The target was an SspB family protein from Sphingomonas.

Target sequence: MTEGTPDSLIPYDEIVQDALRAVVGRVLGQVETDGLPGNHHFYITFKTQAQDVNIPQHLIERYPDEMTIVIQNRYWDLHVSPSGFEVGLSFNQVGSKLSIPFAAITAFHDPAVDFALHFSAQVEDQQPEEIAEAENDPVVRPVEDGSNVVSVDFTRKK

Starting binder sequence: SDLRGMSPRELLELLDERFREIRRIVRRGERPSDDLKQDFYNIYTQLRVYLRRRYGYDVPFLKYVFRNEDGEEEYREFRREVIARIQ

Predicted starting complex, target first:
Amino acid sequence: MTEGTPDSLIPYDEIVQDALRAVVGRVLGQVETDGLPGNHHFYITFKTQAQDVNIPQHLIERYPDEMTIVIQNRYWDLHVSPSGFEVGLSFNQVGSKLSIPFAAITAFHDPAVDFALHFSAQVEDQQPEEIAEAENDPVVRPVEDGSNVVSVDFTRKK
Amino acid sequence: SDLRGMSPRELLELLDERFREIRRIVRRGERPSDDLKQDFYNIYTQLRVYLRRRYGYDVPFLKYVFRNEDGEEEYREFRREVIARIQ
């Protein structure tokens, strides 16, 4: 019975992730009020099909998983709320309005000062069903009970 | 162009083209447009997503692409790591 660190009943990872997303919100809120200071500019990566993301359909079709936007010289109508932000950006000379919840952000970079945050995206229903029955079928399902973490592992192939 | 159907080699070739364009602009002492930066990083993002999903490998962010120094070396190292994964 070699046991490492016990599982925590306090969800520290989630709490830290929420706090770090609040940092992005604070920074963007300052930019909404005062504009970009100095040479600061942001590269923001987000899950395009996450809940409450609202962007033009052609961007979702082009970037079906994640997309990166730049906030620097050509943005407009930046509006920040507790849950996310809206911004106008140009892609290929075509203006688009984007609405992005902070929960959908997977990365925030400010290269001017080498500052970066990385996040786990929230749970997304868009998981590819990669586990089509490519293996032989006889993986015996373990007897599960609600008290155990017994699940069909996507990598359990034989 | 349409990134949805591109292979990792095609994405890397496209990224190389955008990188060279960015480097030419930077060497002239000019700044790339936001469109070019977004296009570069979106191609990079598609390649990163592919490598993460297919190989469990998450490439580092390219932070020096727009600087006179270190951008060439950073991209060369990134390119080497990608090639090693996709053979």

All structures and binding outcomes described here were predicted by computation, and none was measured.

## Mutant 1: R52M

Binder Arg52, in helix 2, formed a salt bridge with target Glu66 while lying near the like charge of target Lys47. R52M lowered predicted affinity, and the starting design remained the parent sequence. The mutant could not be placed reliably on the target. Neutral methionine probably lost more by giving up the salt bridge than it gained by relieving repulsion.

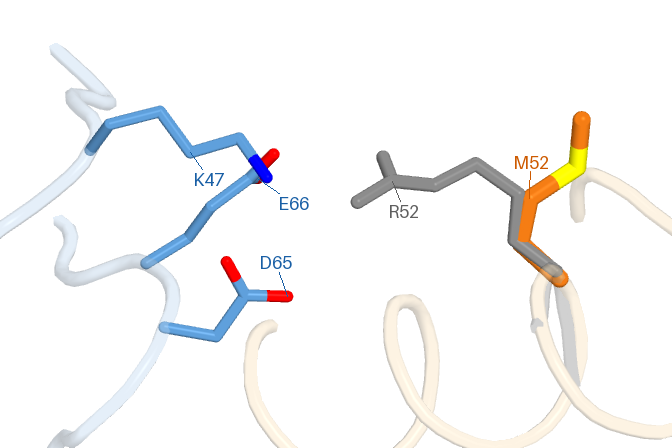
R52M overlaid on the parent pose, with the old side chain in gray, the new one in orange and target Lys47, Asp65 and Glu66 in blue. In every panel, a dashed line is a polar contact in that particular model; a bond that most other predictions lack is treated as absent in the text.

## Mutant 2: A84R+R85Y

A84R+R85Y changed two neighbors in binder helix 3, neither in sustained contact with the target. Predicted affinity was higher, and the mutant became the parent sequence. Arg84 and Tyr85 did not engage the target either, so the contacts did not explain the gain.

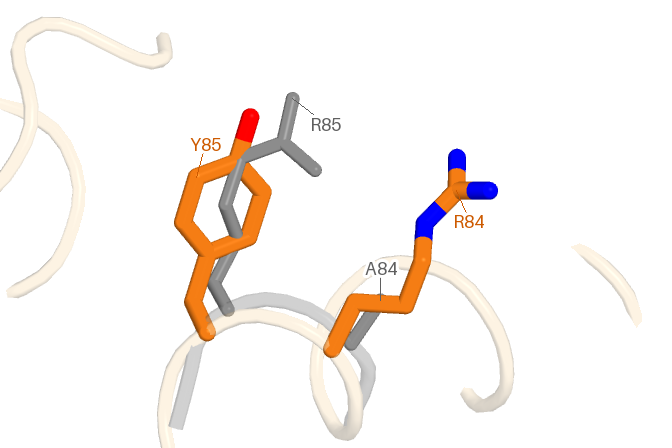
A84R+R85Y, with the old binder overlaid on the new pose and no target residue near enough to show.

## Mutant 3: D35N+R52Y+F66L

D35N+R52Y+F66L altered binder Asp35, which grazed target residues Ser90 to Gln93 from helix 2; Arg52, which paired with target Glu66; and Phe66, a loop residue resting on target Tyr43. Predicted affinity was much lower, and the mutations were discarded.

The binder shifted, with Tyr52 against target Arg141, while Asn35 and Leu66 kept their predecessors' contacts. Binder Lys37, Lys63 and Tyr64 gained contacts with target Val70, His109 and Asp114, respectively. Losing the Arg52 salt bridge may have contributed, as with R52M, but the three effects were not separated.

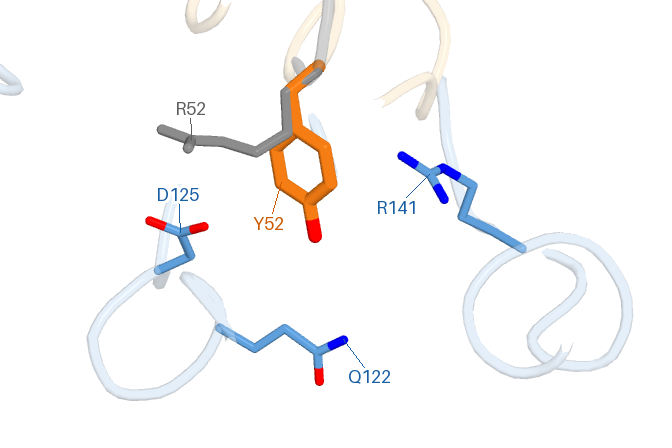
R52Y with target Gln122, Asp125 and Arg141, the old binder overlaid on the new pose.

## Mutant 4: F61H

F61H replaced a binder loop phenylalanine that lay against target His109. It gave much lower predicted affinity and was not kept. No dependable model of the complex emerged, but histidine's smaller, more polar ring may have been a poor substitute for the hydrophobic face of phenylalanine.

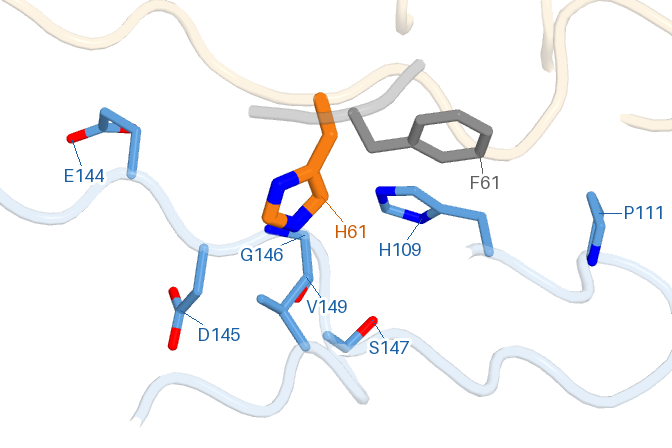
F61H overlaid on the parent pose, with target residues including His109 and Pro111.

## Mutant 5: I43V

Ile43, in binder helix 2, had no persistent target contact, and I43V shortened it by one carbon. Predicted affinity was essentially unchanged, so the parent sequence was retained. Val43 also lacked a target partner, consistent with a conservative change outside the contact surface.

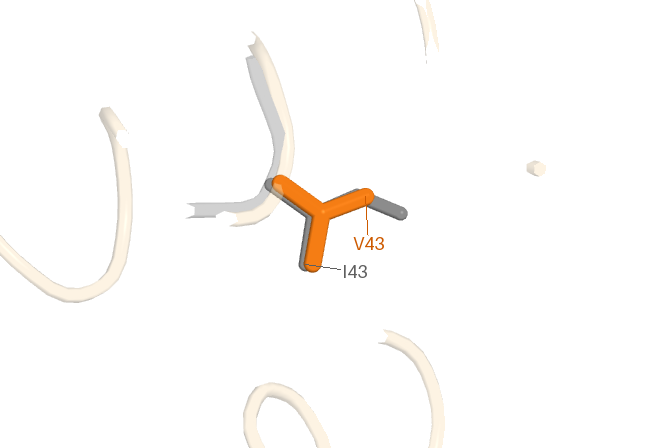
I43V, with no target residue near enough to show.

## Mutant 6: T45N

T45N changed a threonine in binder helix 2 that touched target Glu66 and hydrogen-bonded to target Thr68. The result was far lower predicted affinity, and Thr45 was kept. The mutant's binding position was uncertain. Asparagine can also form hydrogen bonds, but its longer reach and lack of a methyl group probably fitted this target strand less well.

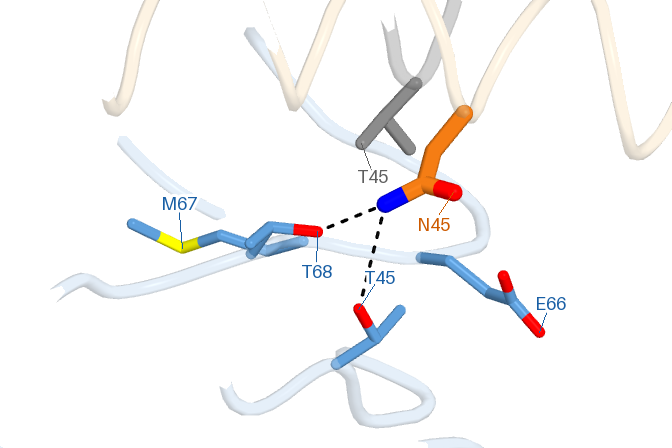
T45N with target Thr45, Glu66, Met67 and Thr68.

## Mutant 7: V49D

Binder Val49, in helix 2, sat against target Asp65 and Glu66. With V49D, predicted affinity was lower, and the parent sequence stood. In a shifted pose, Asp49 touched target Asp65 and hydrogen-bonded to the Glu66 backbone. Repulsion from these two acidic residues likely outweighed the new bond.

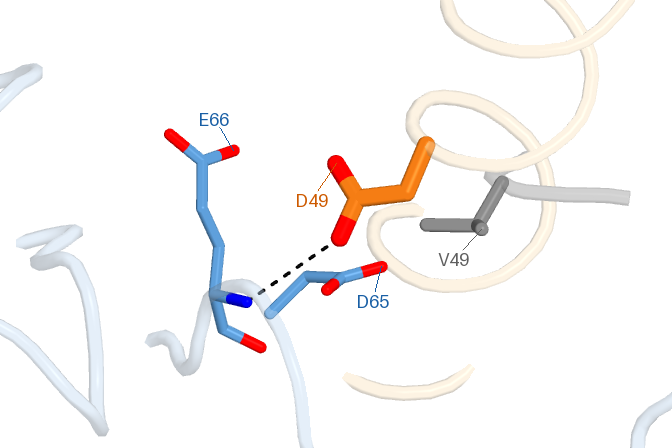
V49D with target Asp65 and Glu66.

## Mutant 8: R4H+R53L+F61W

R4H+R53L+F61W replaced three contacting binder residues. Arg4, in the N-terminal loop, hydrogen-bonded to the backbone of target Glu61; Arg53, in helix 2, formed a salt bridge with target Asp65 near target Lys47; and Phe61 touched target His109. Predicted affinity was far lower, and none was carried forward.

Modelling gave no reliable complex. The loss of two arginine interactions and the added bulk of tryptophan were all plausible causes, and could not be told apart.

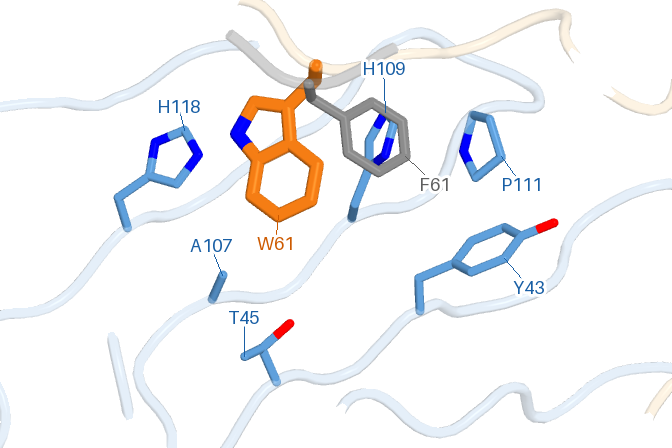
F61W with target residues including Tyr43, His109 and Pro111.

## Mutant 9: Q38A+E77R

In Q38A+E77R, the first mutation truncated a glutamine in binder helix 2 that nestled against target Ile69, Val70 and Phe91 and hydrogen-bonded to the backbones of Val70 and Ser90. The second reversed a helix 3 charge with no lasting target contact. The pair had much lower predicted affinity and was dropped.

Ala38 only brushed target Val70. The binder moved, separating its Leu3 from target Tyr63 and its Arg67 from the backbone of target Pro111. Loss of glutamine's packing and hydrogen bonds was a likely cause, although Q38A was not tested alone.

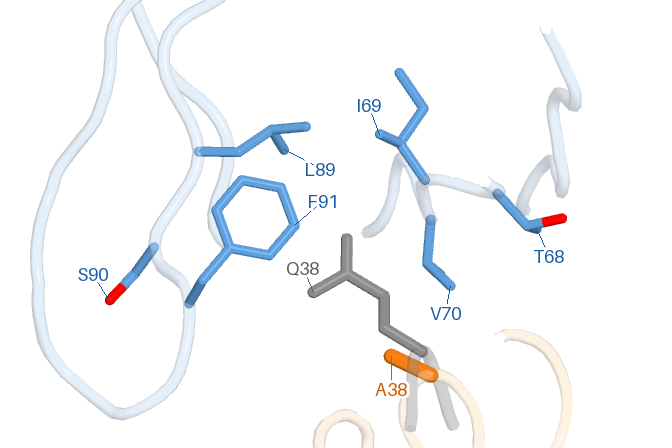
Q38A with target residues including Ile69, Val70, Ser90 and Phe91.

## Mutant 10: D58E+F66T+E77R

Of the binder residues changed by D58E+F66T+E77R, only Phe66 consistently touched the target, at Tyr43; loop residue Asp58 and helix 3 residue Glu77 did not. Predicted affinity was higher, and all three mutations entered the parent sequence.

None of the new side chains held a target contact. However, binder Asp34 now met target Val70, and binder Asp35 met target Phe91 and hydrogen-bonded to the Asn92 backbone. Helix 2 may have seated better, though no single mutation could be credited. The presence of E77R here also suggested that Q38A had driven the preceding loss.

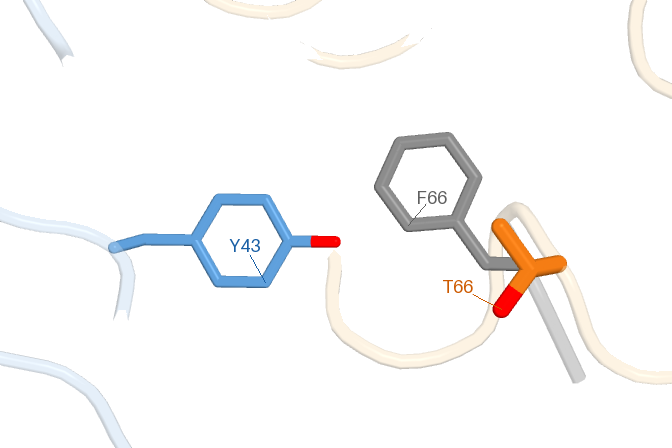
F66T with target Tyr43.

## Mutant 11: L3F+R52Q+K63E

L3F+R52Q+K63E changed binder Leu3, a loop residue lying against target Tyr63; Arg52, the partner of target Glu66; and Lys63, a loop residue salt-bridged to target Asp114. The combination lowered predicted affinity and was set aside.

Phe3 still touched target Tyr63, but Gln52 had no stable partner and Glu63 placed a negative charge near target Asp114. Binder Phe61 gained contact with target Pro111, while binder Asp34, Tyr41 and Val49 lost packing against target Val70, Thr68 and Asp65, respectively. Poorer charge matching was a reasonable explanation.

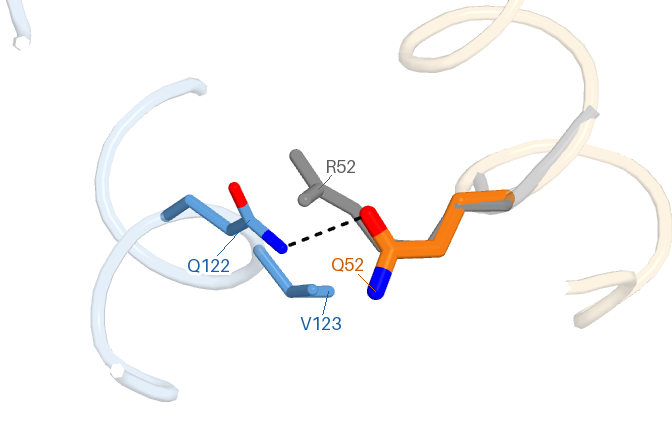
R52Q with target Gln122 and Val123, the old binder overlaid on the new pose.

## Mutant 12: F61L

In the current parent sequence, binder Phe61 contacted both Tyr43 and His109 of the target. F61L made predicted affinity much lower and was not adopted. Leu61 reached only His109, the pose changed, and binder Asp34 lost contact with target Val70. Hydrophobicity alone appeared insufficient without a flat ring able to span both target side chains.

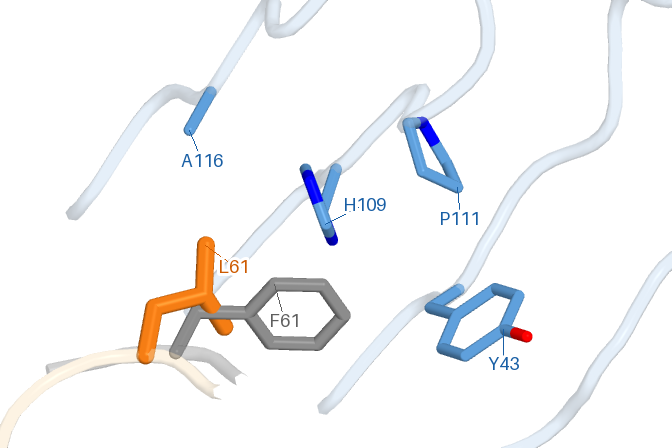
F61L with target Tyr43, His109, Pro111 and Ala116.

## Mutant 13: V49Y

V49Y put a large aromatic residue where binder Val49 had touched target Asp65 and Glu66. Predicted affinity was far lower, so valine stayed. Tyr49 retained only the Asp65 contact, and the displaced binder lost both its Arg53 salt bridge to target Asp65 and its Asp34 contact with target Val70. Together with V49D, this suggested that the site suited a compact, uncharged side chain.

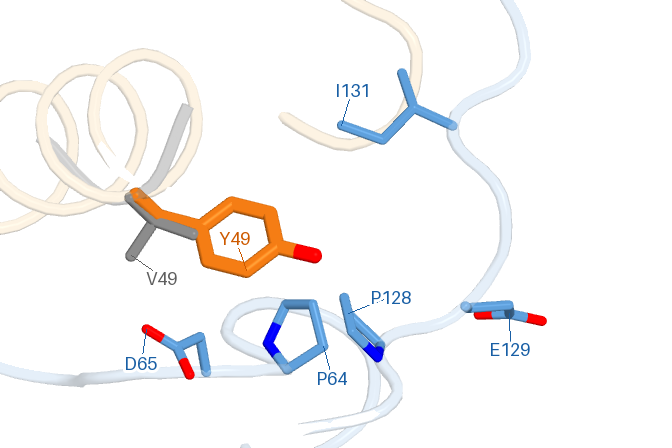
V49Y with target Pro64, Asp65, Pro128, Glu129 and Ile131, the old binder overlaid on the new pose.

## Mutant 14: F61Q

F61Q exchanged the binder ring that contacted target Tyr43 and His109 for a flexible amide. Much lower predicted affinity left the parent sequence unchanged. Gln61 hydrogen-bonded to target His118 in an altered pose, and binder Asp35 lost its contacts with target Phe91 and the Gln93 backbone. Binder Arg52 also moved away from the like charge of target Lys47. Neither this relief nor the new bond seemed to compensate for the missing phenyl ring.

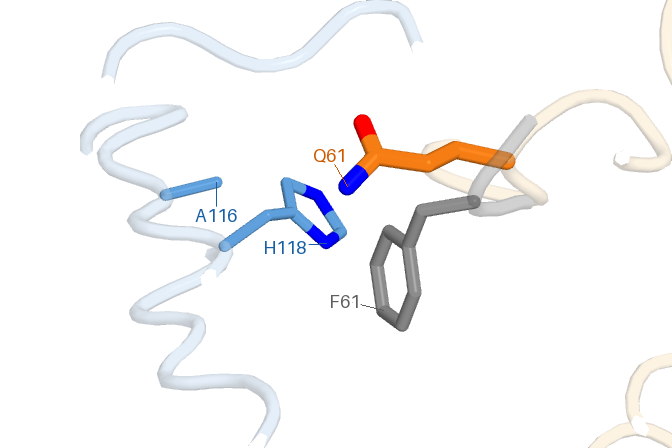
F61Q with target Ala116 and His118, the old binder overlaid on the new pose.

## Mutant 15: D2E+L3K+R48T

D2E+L3K+R48T replaced binder Asp2, which skimmed target Arg62; Leu3, which rested on target Tyr63; and Arg48, a helix 2 residue salt-bridged to target Glu66. Predicted affinity was lower, and the mutant was discarded.

None of the replacements maintained a target contact. As the binder shifted, its Ser1 and Gln46 lost hydrogen bonds to target Arg62 and Glu66, respectively, and its Asp34 left target Val70. Removing the leucine packing, the salt bridge or both could have accounted for the decline.

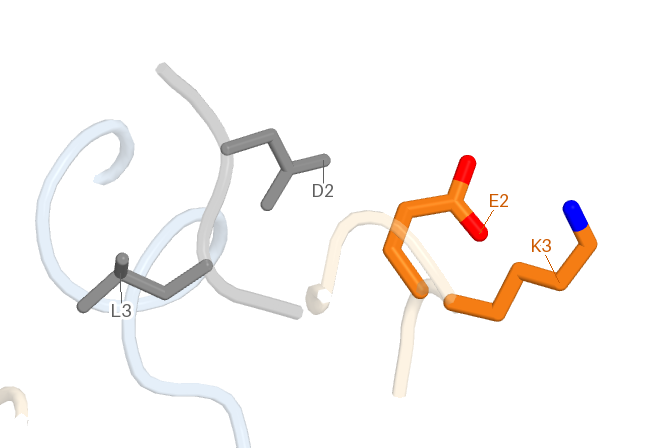
D2E+L3K, with the old binder overlaid on the new pose and no target residue near enough to show.

## Mutant 16: K63M

Binder Lys63 lay against target Asp114 and formed a salt bridge with it. K63M gave higher predicted affinity and was kept. The pose shifted, and Met63 contacted target Pro111 as well as Asp114. Nonpolar packing on the proline ring may have been worth more than the salt bridge, whose formation carries the cost of stripping water from charged groups.

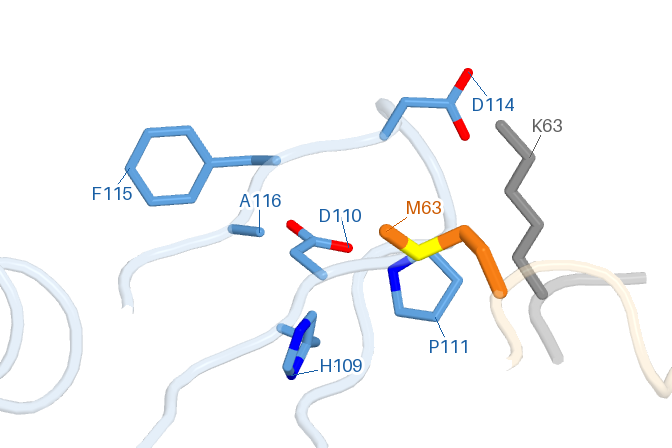
K63M with target residues including His109, Pro111 and Asp114.

## The resulting design and the target's preferences

Mutant 16 was the best design overall. It carried D58E+K63M+F66T+E77R+A84R+R85Y, had much higher predicted affinity than the starting binder, and its interface was modelled with confidence.

Final binder sequence: SDLRGMSPRELLELLDERFREIRRIVRRGERPSDDLKQDFYNIYTQLRVYLRRRYGYEVPFLMYVTRNEDGEEEYRRFRREVIRYIQ

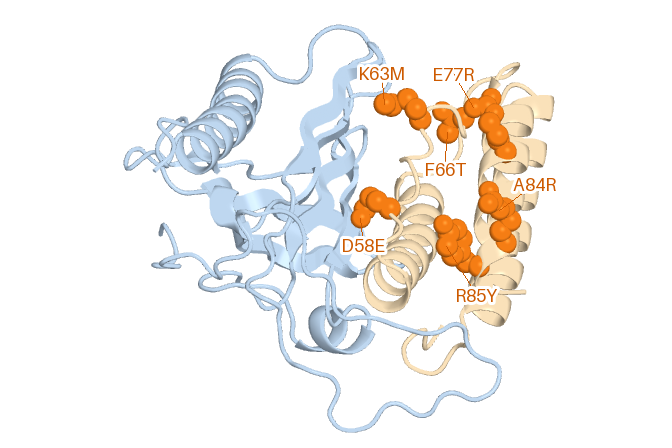
The whole final complex, with the target in pale blue, the binder in pale orange and side chains that differ from the start as orange spheres.

The predictions favored preserving binder helix 2 along the target strand from Glu66 to Val70. Binder Gln38, Asn42 and Gln46 offered amides to the target backbone, Thr45 supplied a short hydroxyl side chain to target Thr68, and Tyr41 covered target Tyr43 and Thr68. The target's acidic Asp65 and Glu66 were matched by binder arginines at 48, 52 and 53 around a compact, neutral Val49. Single mutations supported Thr45, Val49 and Arg52. Evidence for the others, and for binder Leu3 and Arg4 beside target Glu61 to Pro64, came only from combined mutations or modelled contacts.

In the binder loop after helix 2, the predictions favored phenylalanine at 61 against target Tyr43 and His109, and methionine over lysine at 63 beside target Pro111. They disfavored histidine, leucine or glutamine at binder position 61, asparagine at 45, an acidic or bulky residue at 49, and loss of the positive charge at 52.